The binder, a nanobody, covered a patch of beta strands and adjoining loops on an NPCBM/NEW2 domain-containing protein from Pseudonocardiaceae. This surface offered aromatic and aliphatic side chains to lean against, charged groups among them, and backbone available for hydrogen bonding.

Target sequence: MELDTSNGDTGPGDGPPIVIGGVKYAKGLGAHAPSVIEYYTDSRCTSVTADVGIDDGQGTNGTGTFEIWADGRKVTDSATVTNQMPAKALSADVTGATFVRLVTTDAGDNKNYDHTDWGNARITCS

Starting nanobody: EVQLVESGGGLVQTGGSLRLSCTASGSDTDFLIMGWYRQVPGTQYELVAGIISSRRIHYEDSVKGRFTISRDNAKNTLYLQMNSLKPEDTGMYYCAGVQLGELSLSWGQGTQVTVSS

Every structure and binding effect described here was predicted by computer, and none was measured in a lab.

## Mutant 1: I57T

I57T put threonine in place of an isoleucine in the binder's CDR2 loop that grazed target Y40. The edit was expected to make little difference and was not kept. The backbone of T57 hydrogen-bonded to Y40, but the CDR3 loop lost a salt bridge to target R122 and a backbone bond to target I123, perhaps cancelling the gain.

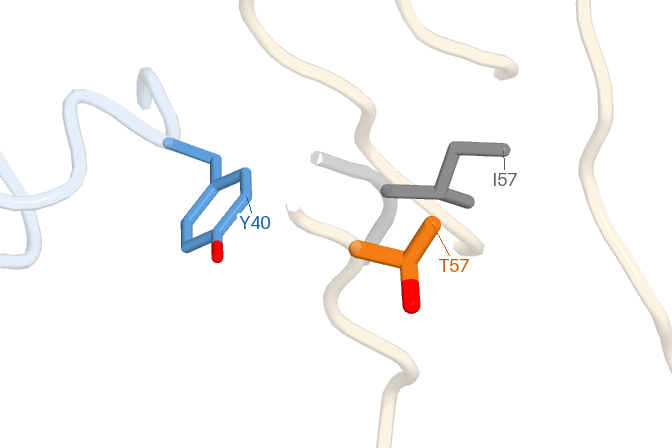
I57T beside target Y40, with the old side chain in gray, the new one in orange and the target in blue. In every panel, a dashed line is a polar contact in that particular model; a bond that most other predictions lack is treated as absent in the text.

## Mutant 2: I33E and S53G

I33E added charge where CDR1 rested against target T41, and S53G removed a CDR2 hydroxyl that hydrogen-bonded to target R44. The pair was expected neither to help nor to hurt, so the starting design stayed. The nanobody bound in a different orientation, with E33 bonding to the backbone of target M1, E2 and Y40. One arrangement had apparently been traded for a comparable one.

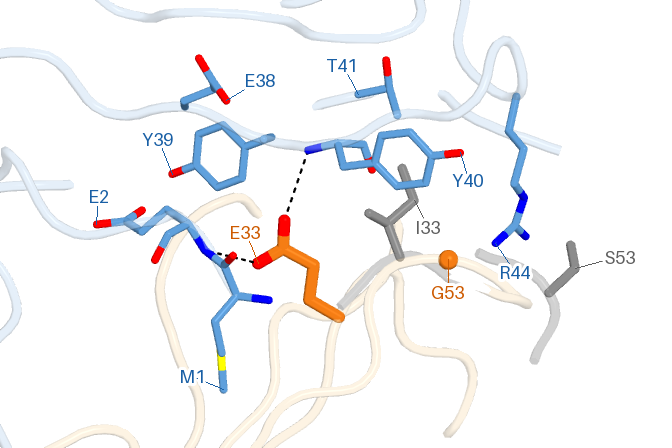
I33E and S53G with target M1, E2, Y40, T41 and R44.

## Mutant 3: S53A

S53A alone removed the hydroxyl that bonded to target R44. Predicted binding hardly moved, and the edit was dropped. Alanine only brushed R44, suggesting that the serine's hydrogen bond was worth little, as is common where water can substitute.

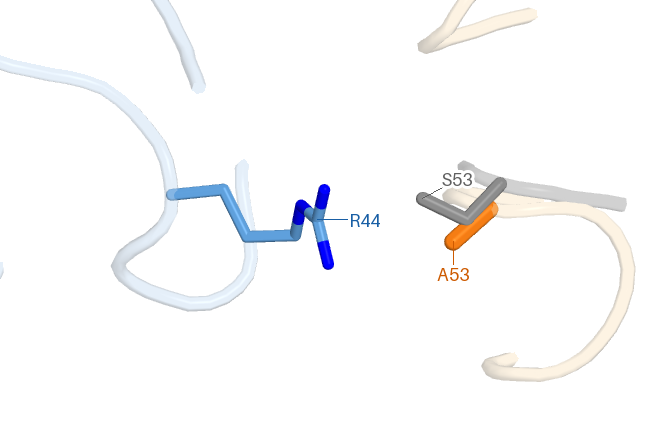
S53A next to target R44.

## Mutant 4: G50A

G50A added a methyl group to a CDR2 glycine that scarcely reached target Y40. This was expected to help, and the mutant became the best design so far. A50 sat against Y40, while binder W107 gained contact with target Y39. The methyl probably filled a small gap beside the aromatic ring, outweighing losses that included binder S53's bond to target R44.

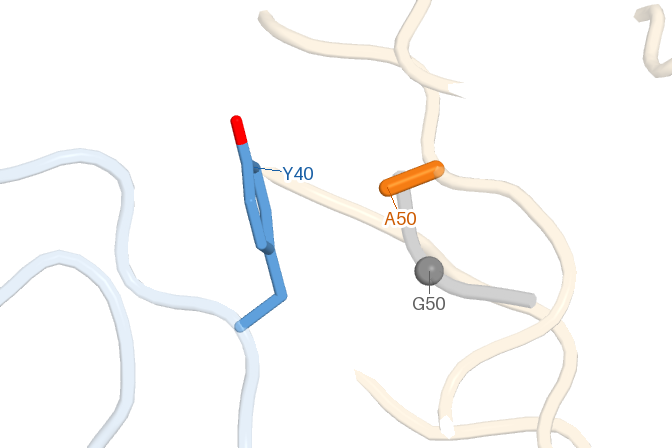
G50A beside target Y40.

## Mutant 5: I33N

Binder I33 now lay against target T41 and R44, and I33N replaced it with a polar amide. The edit was expected to hurt badly and was discarded. The nanobody adopted another orientation, leaving N33 in faint contact with target M1. Isoleucine's packing may have helped hold the binder in place: I33E had also come with a reorientation, though without a penalty in that earlier double mutant.

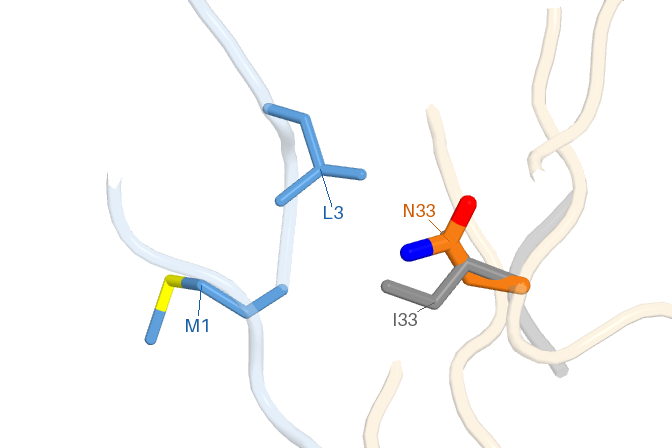
I33N with target M1 and L3, the old binder overlaid on the new pose.

## Mutant 6: G97E and L103D

G97E and L103D put acids into CDR3, where G97 lightly touched target Y39 and L103 paired its backbone with target I123. Together they were expected to hurt severely, and neither was kept. The nanobody could not be placed reliably on the target. Crowding or buried charge near Y39 and I123 could be responsible, but neither edit was tested alone.

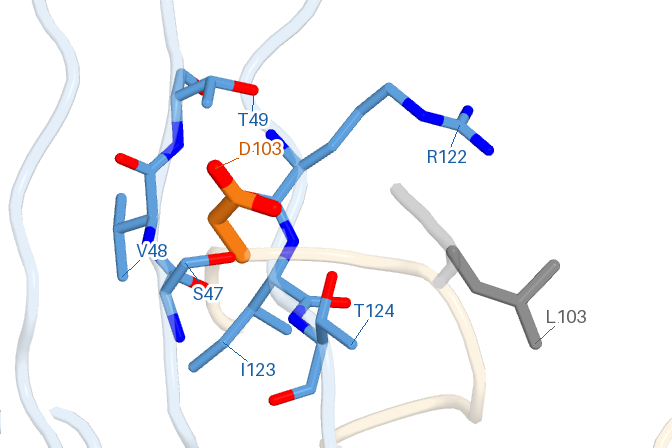
L103D overlaid on the earlier design's pose, near target V48, R122, I123 and T124.

## Mutant 7: E102D and L105W

E102D shortened the CDR3 glutamate that formed a salt bridge with target R122. L105W enlarged a leucine that nestled against target Y39 and I123 and shared a backbone bond with target A121. This pair was expected to hurt greatly and was set aside. No dependable binding arrangement emerged. Tryptophan may have been too large for the leucine's space, though the shorter acid could also have contributed.

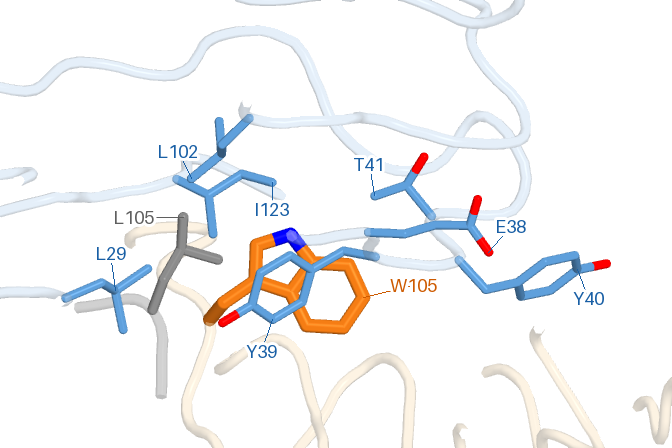
L105W overlaid on the earlier design's pose, among target L29, Y39, L102 and I123.

## Mutant 8: E102G and S104W

E102G and S104W replaced CDR3 side chains that held target R122, by a salt bridge and a hydrogen bond respectively. The expected effect was neutral, and the best design so far stood. G102 made a backbone bond with target I123, while W104 spread across target K27, N120, A121 and R122. Either the salt bridge mattered little or these new contacts made up for it.

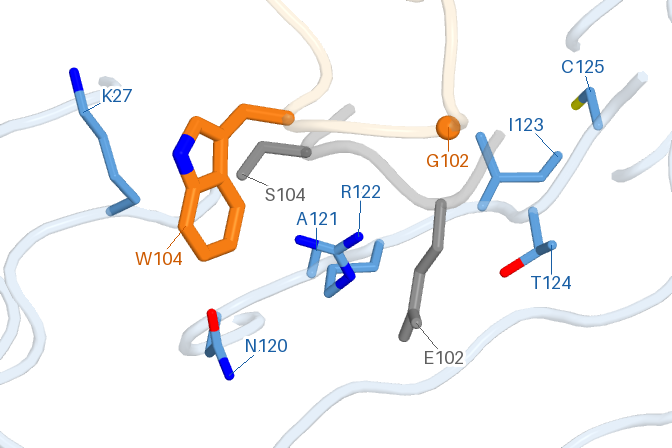
E102G and S104W with target K27, N120, A121, R122 and I123.

## Mutant 9: V98Y

V98Y introduced an aromatic ring where a compact CDR3 valine met target I123 and C125. It was expected to hurt, so valine stayed. The tyrosine leaned on target Y39 instead, probably because it was too long to fit against the valine's partners.

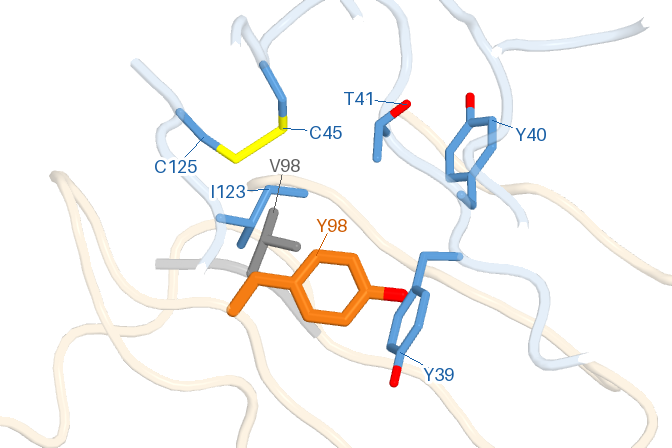
V98Y among target Y39, C45, I123 and C125.

## Mutant 10: S106Y

S106Y enlarged a CDR3 serine whose backbone hydrogen-bonded to target Y39. No real change in binding was expected, and the edit was left behind. Y106 bonded to target K27 as the nanobody shifted, while binder E1 lost its salt bridge to that lysine. Gains and losses across the interface seem to have balanced.

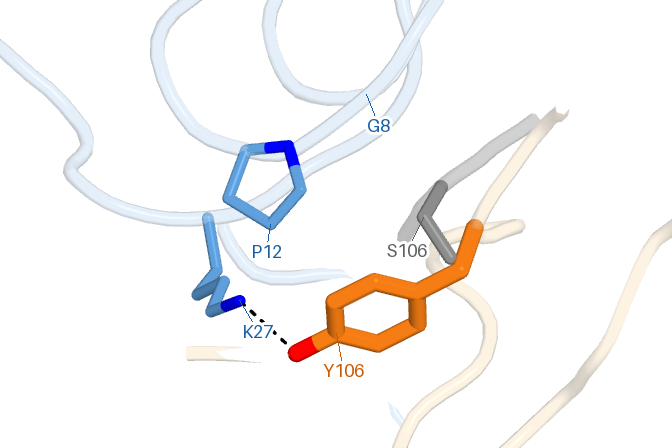
S106Y with target G8, P12 and K27, the old binder overlaid on the new pose.

## Mutant 11: I52W and G101N

I52W added bulk where CDR2 touched target Y40 and D42. G101N gave a side chain to a CDR3 glycine that bonded, backbone to backbone, with target C125. The combination was expected to hurt heavily and was dropped. The prediction settled on no trustworthy placement. The tryptophan may have crowded Y40, or the loop may have needed glycine's unusual backbone freedom to reach C125.

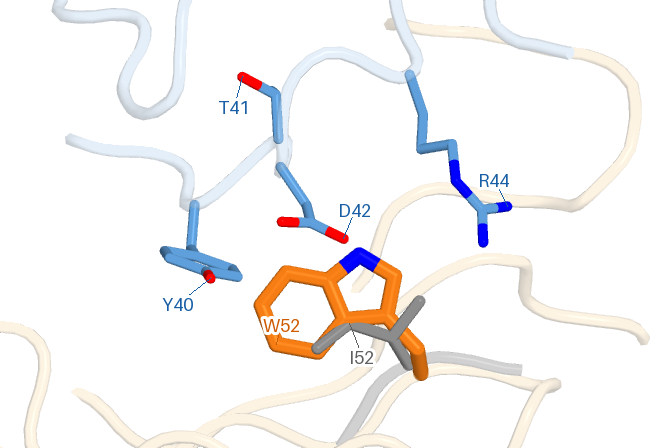
I52W overlaid on the earlier design's pose, with target Y40, T41, D42 and R44.

## Mutant 12: L103Q

L103Q swapped leucine for glutamine at the CDR3 position whose backbone paired with target I123. The edit was expected to help, and it joined G50A in the best design so far. Q103 kept the same backbone bond and added nothing, so the contacts did not explain the gain. A neutral polar side chain may simply have suited a partly exposed spot.

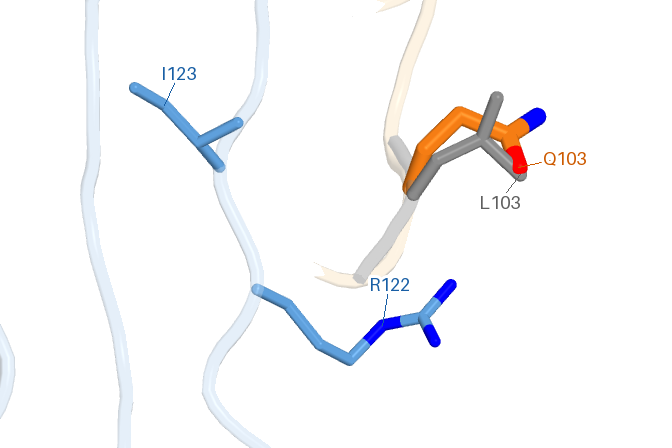
L103Q beside target R122 and I123.

## Mutant 13: A96W and L100T

In CDR3, A96W enlarged an alanine that just reached target Y39, and L100T shrank a leucine resting on target S126. Together they were expected to help, and both were carried forward. W96 lay against target Y39 and I123, while T100 only skimmed target C125 and S126. Binder Y45 and L105 gained backbone hydrogen bonds to target E38 and Y39, respectively, although some bonds to target R122 disappeared. Filling hydrophobic space with tryptophan was a plausible reason, but its effect could not be separated from the threonine's.

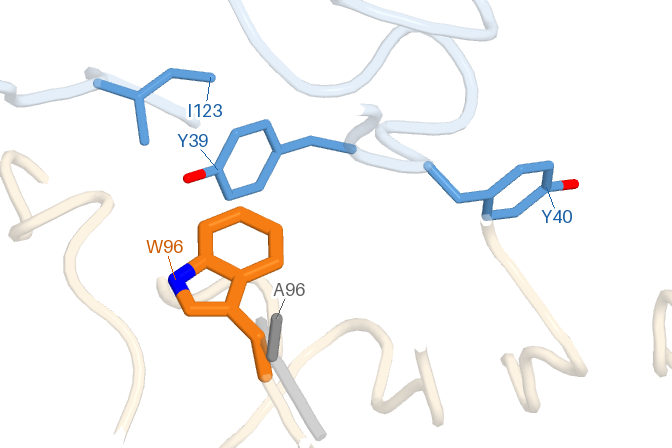
A96W with target Y39, Y40 and I123.

## Mutant 14: L32S

L32S trimmed a CDR1 leucine in glancing contact with target R44 and S126. Binding was expected to stay much the same, and leucine was retained. Both S32 and its neighbour I33 settled against R44, but such contacts, probably at the rim of the interface, appeared to add little.

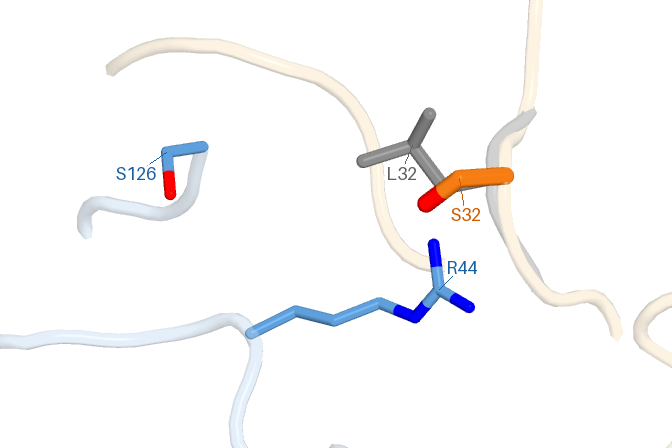
L32S near target R44 and S126.

## Mutant 15: L105K

L105K placed a positive charge where the binder's leucine fitted against target Y39, A121, R122 and I123, with backbone bonds to Y39 and A121. This single edit was expected to hurt a great deal and was rejected. No reliable complex was predicted. Lysine would probably have buried its charge in a largely hydrophobic site beside an arginine. With the earlier mutant containing L105W, this suggested a need for a medium-sized nonpolar residue.

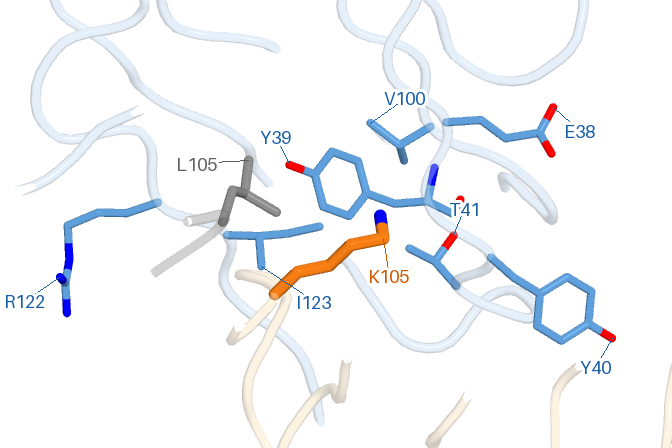
L105K overlaid on the earlier design's pose, near target Y39, R122 and I123.

## Mutant 16: G101K and Q103N

G101K replaced the glycine bonded to the backbone of target C125, and Q103N shortened the glutamine that touched and backbone-paired with target I123. The edits were expected to hurt sharply, and neither went forward. In a shifted complex, N103 still bonded to I123 and also reached target T124 and C125, but K101 found no lasting partner. Losing glycine was a likely cause, although Q103N could have shared the blame.

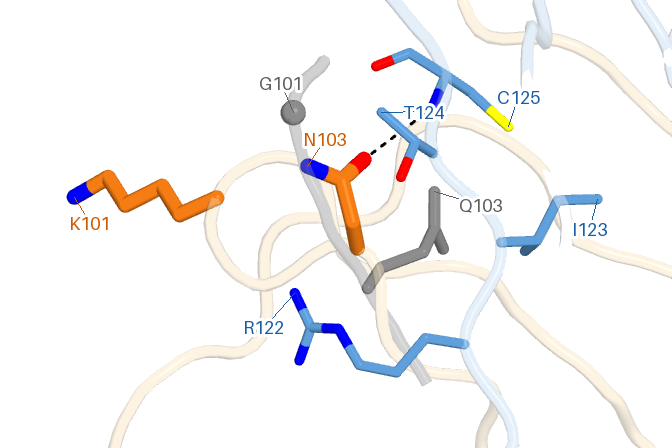
G101K and Q103N along target R122, I123, T124 and C125.

## Mutant 17: L32A and Q99I

L32A shrank the CDR1 leucine that grazed target R44 and S126, while Q99I replaced a CDR3 glutamine that brushed target C125. They were expected to leave binding about where it was and were not adopted. A32 contacted R44, much as serine had, and I99 stayed at the fringe of C125. Neither position seemed to carry much of the interface.

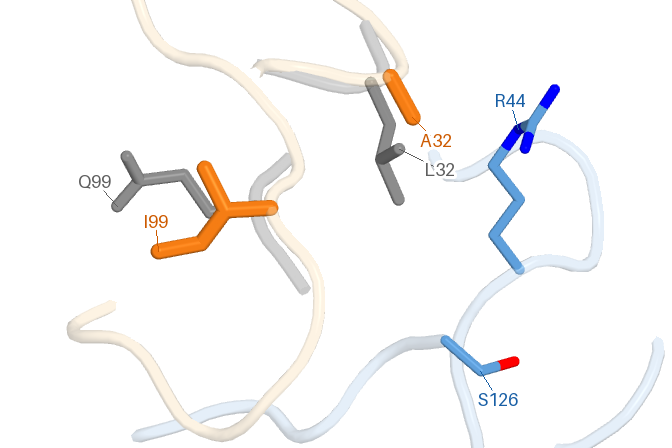
L32A and Q99I with target R44 and S126.

## Mutant 18: I52N and G101L

I52N put a polar residue where CDR2 leaned on target Y40, and G101L added a branched side chain to the glycine paired with target C125. This mutant was expected to hurt substantially and was discarded. The nanobody shifted, with N52 hydrogen-bonding to target D42 and touching target R44, while L101 made no consistent contact. Amide, charged and hydrophobic replacements for G101 had all accompanied large predicted losses, pointing to a need for glycine, though each came with a second edit.

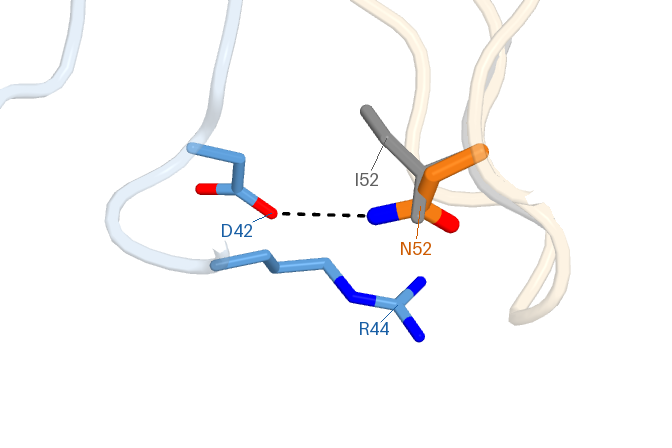
I52N with target D42 and R44, the old binder overlaid on the new pose.

## What this target wants

The best design overall was mutant 13, carrying G50A, A96W, L100T and L103Q. It was expected to bind far better than the starting nanobody, and its interface was predicted with confidence.

Final nanobody: EVQLVESGGGLVQTGGSLRLSCTASGSDTDFLIMGWYRQVPGTQYELVAAIISSRRIHYEDSVKGRFTISRDNAKNTLYLQMNSLKPEDTGMYYCWGVQTGEQSLSWGQGTQVTVSS

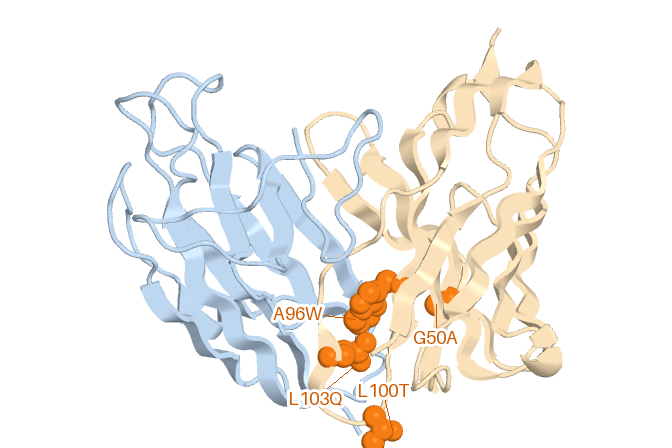
The whole final complex, with the target in pale blue, the binder in pale orange and side chains that differ from the start as orange spheres.

The predictions favored a binder that paired with the target's backbone. In CDR3, G101, Q103 and L105 bonded to target C125, I123 and A121, while framework residues T43 and Y45 ran along target V36 and E38. Glycine looked the safest choice at binder position 101, and glutamine was preferred to leucine at 103.

They also favored closely fitted hydrophobic side chains around target Y39 and Y40. On the Y39 side, which included target I123 and C125, that meant leucine at binder position 105, compact valine at 98 and tryptophan at 96 (tested only alongside threonine at 100), supported by framework W107. On the Y40 side, it meant alanine at binder position 50, with isoleucines retained at 33 and 52.

The predictions argued against lysine at binder position 105, tyrosine at 98 and asparagine at 33. Less certainly, because the edits came in pairs, they disfavored replacing G101, putting acids at 97 and 103, or placing tryptophan at 52 or 105. The edits tried at binder positions 32, 53, 57, 99, 104 and 106 were tolerated but brought no expected gain, even when they added contacts.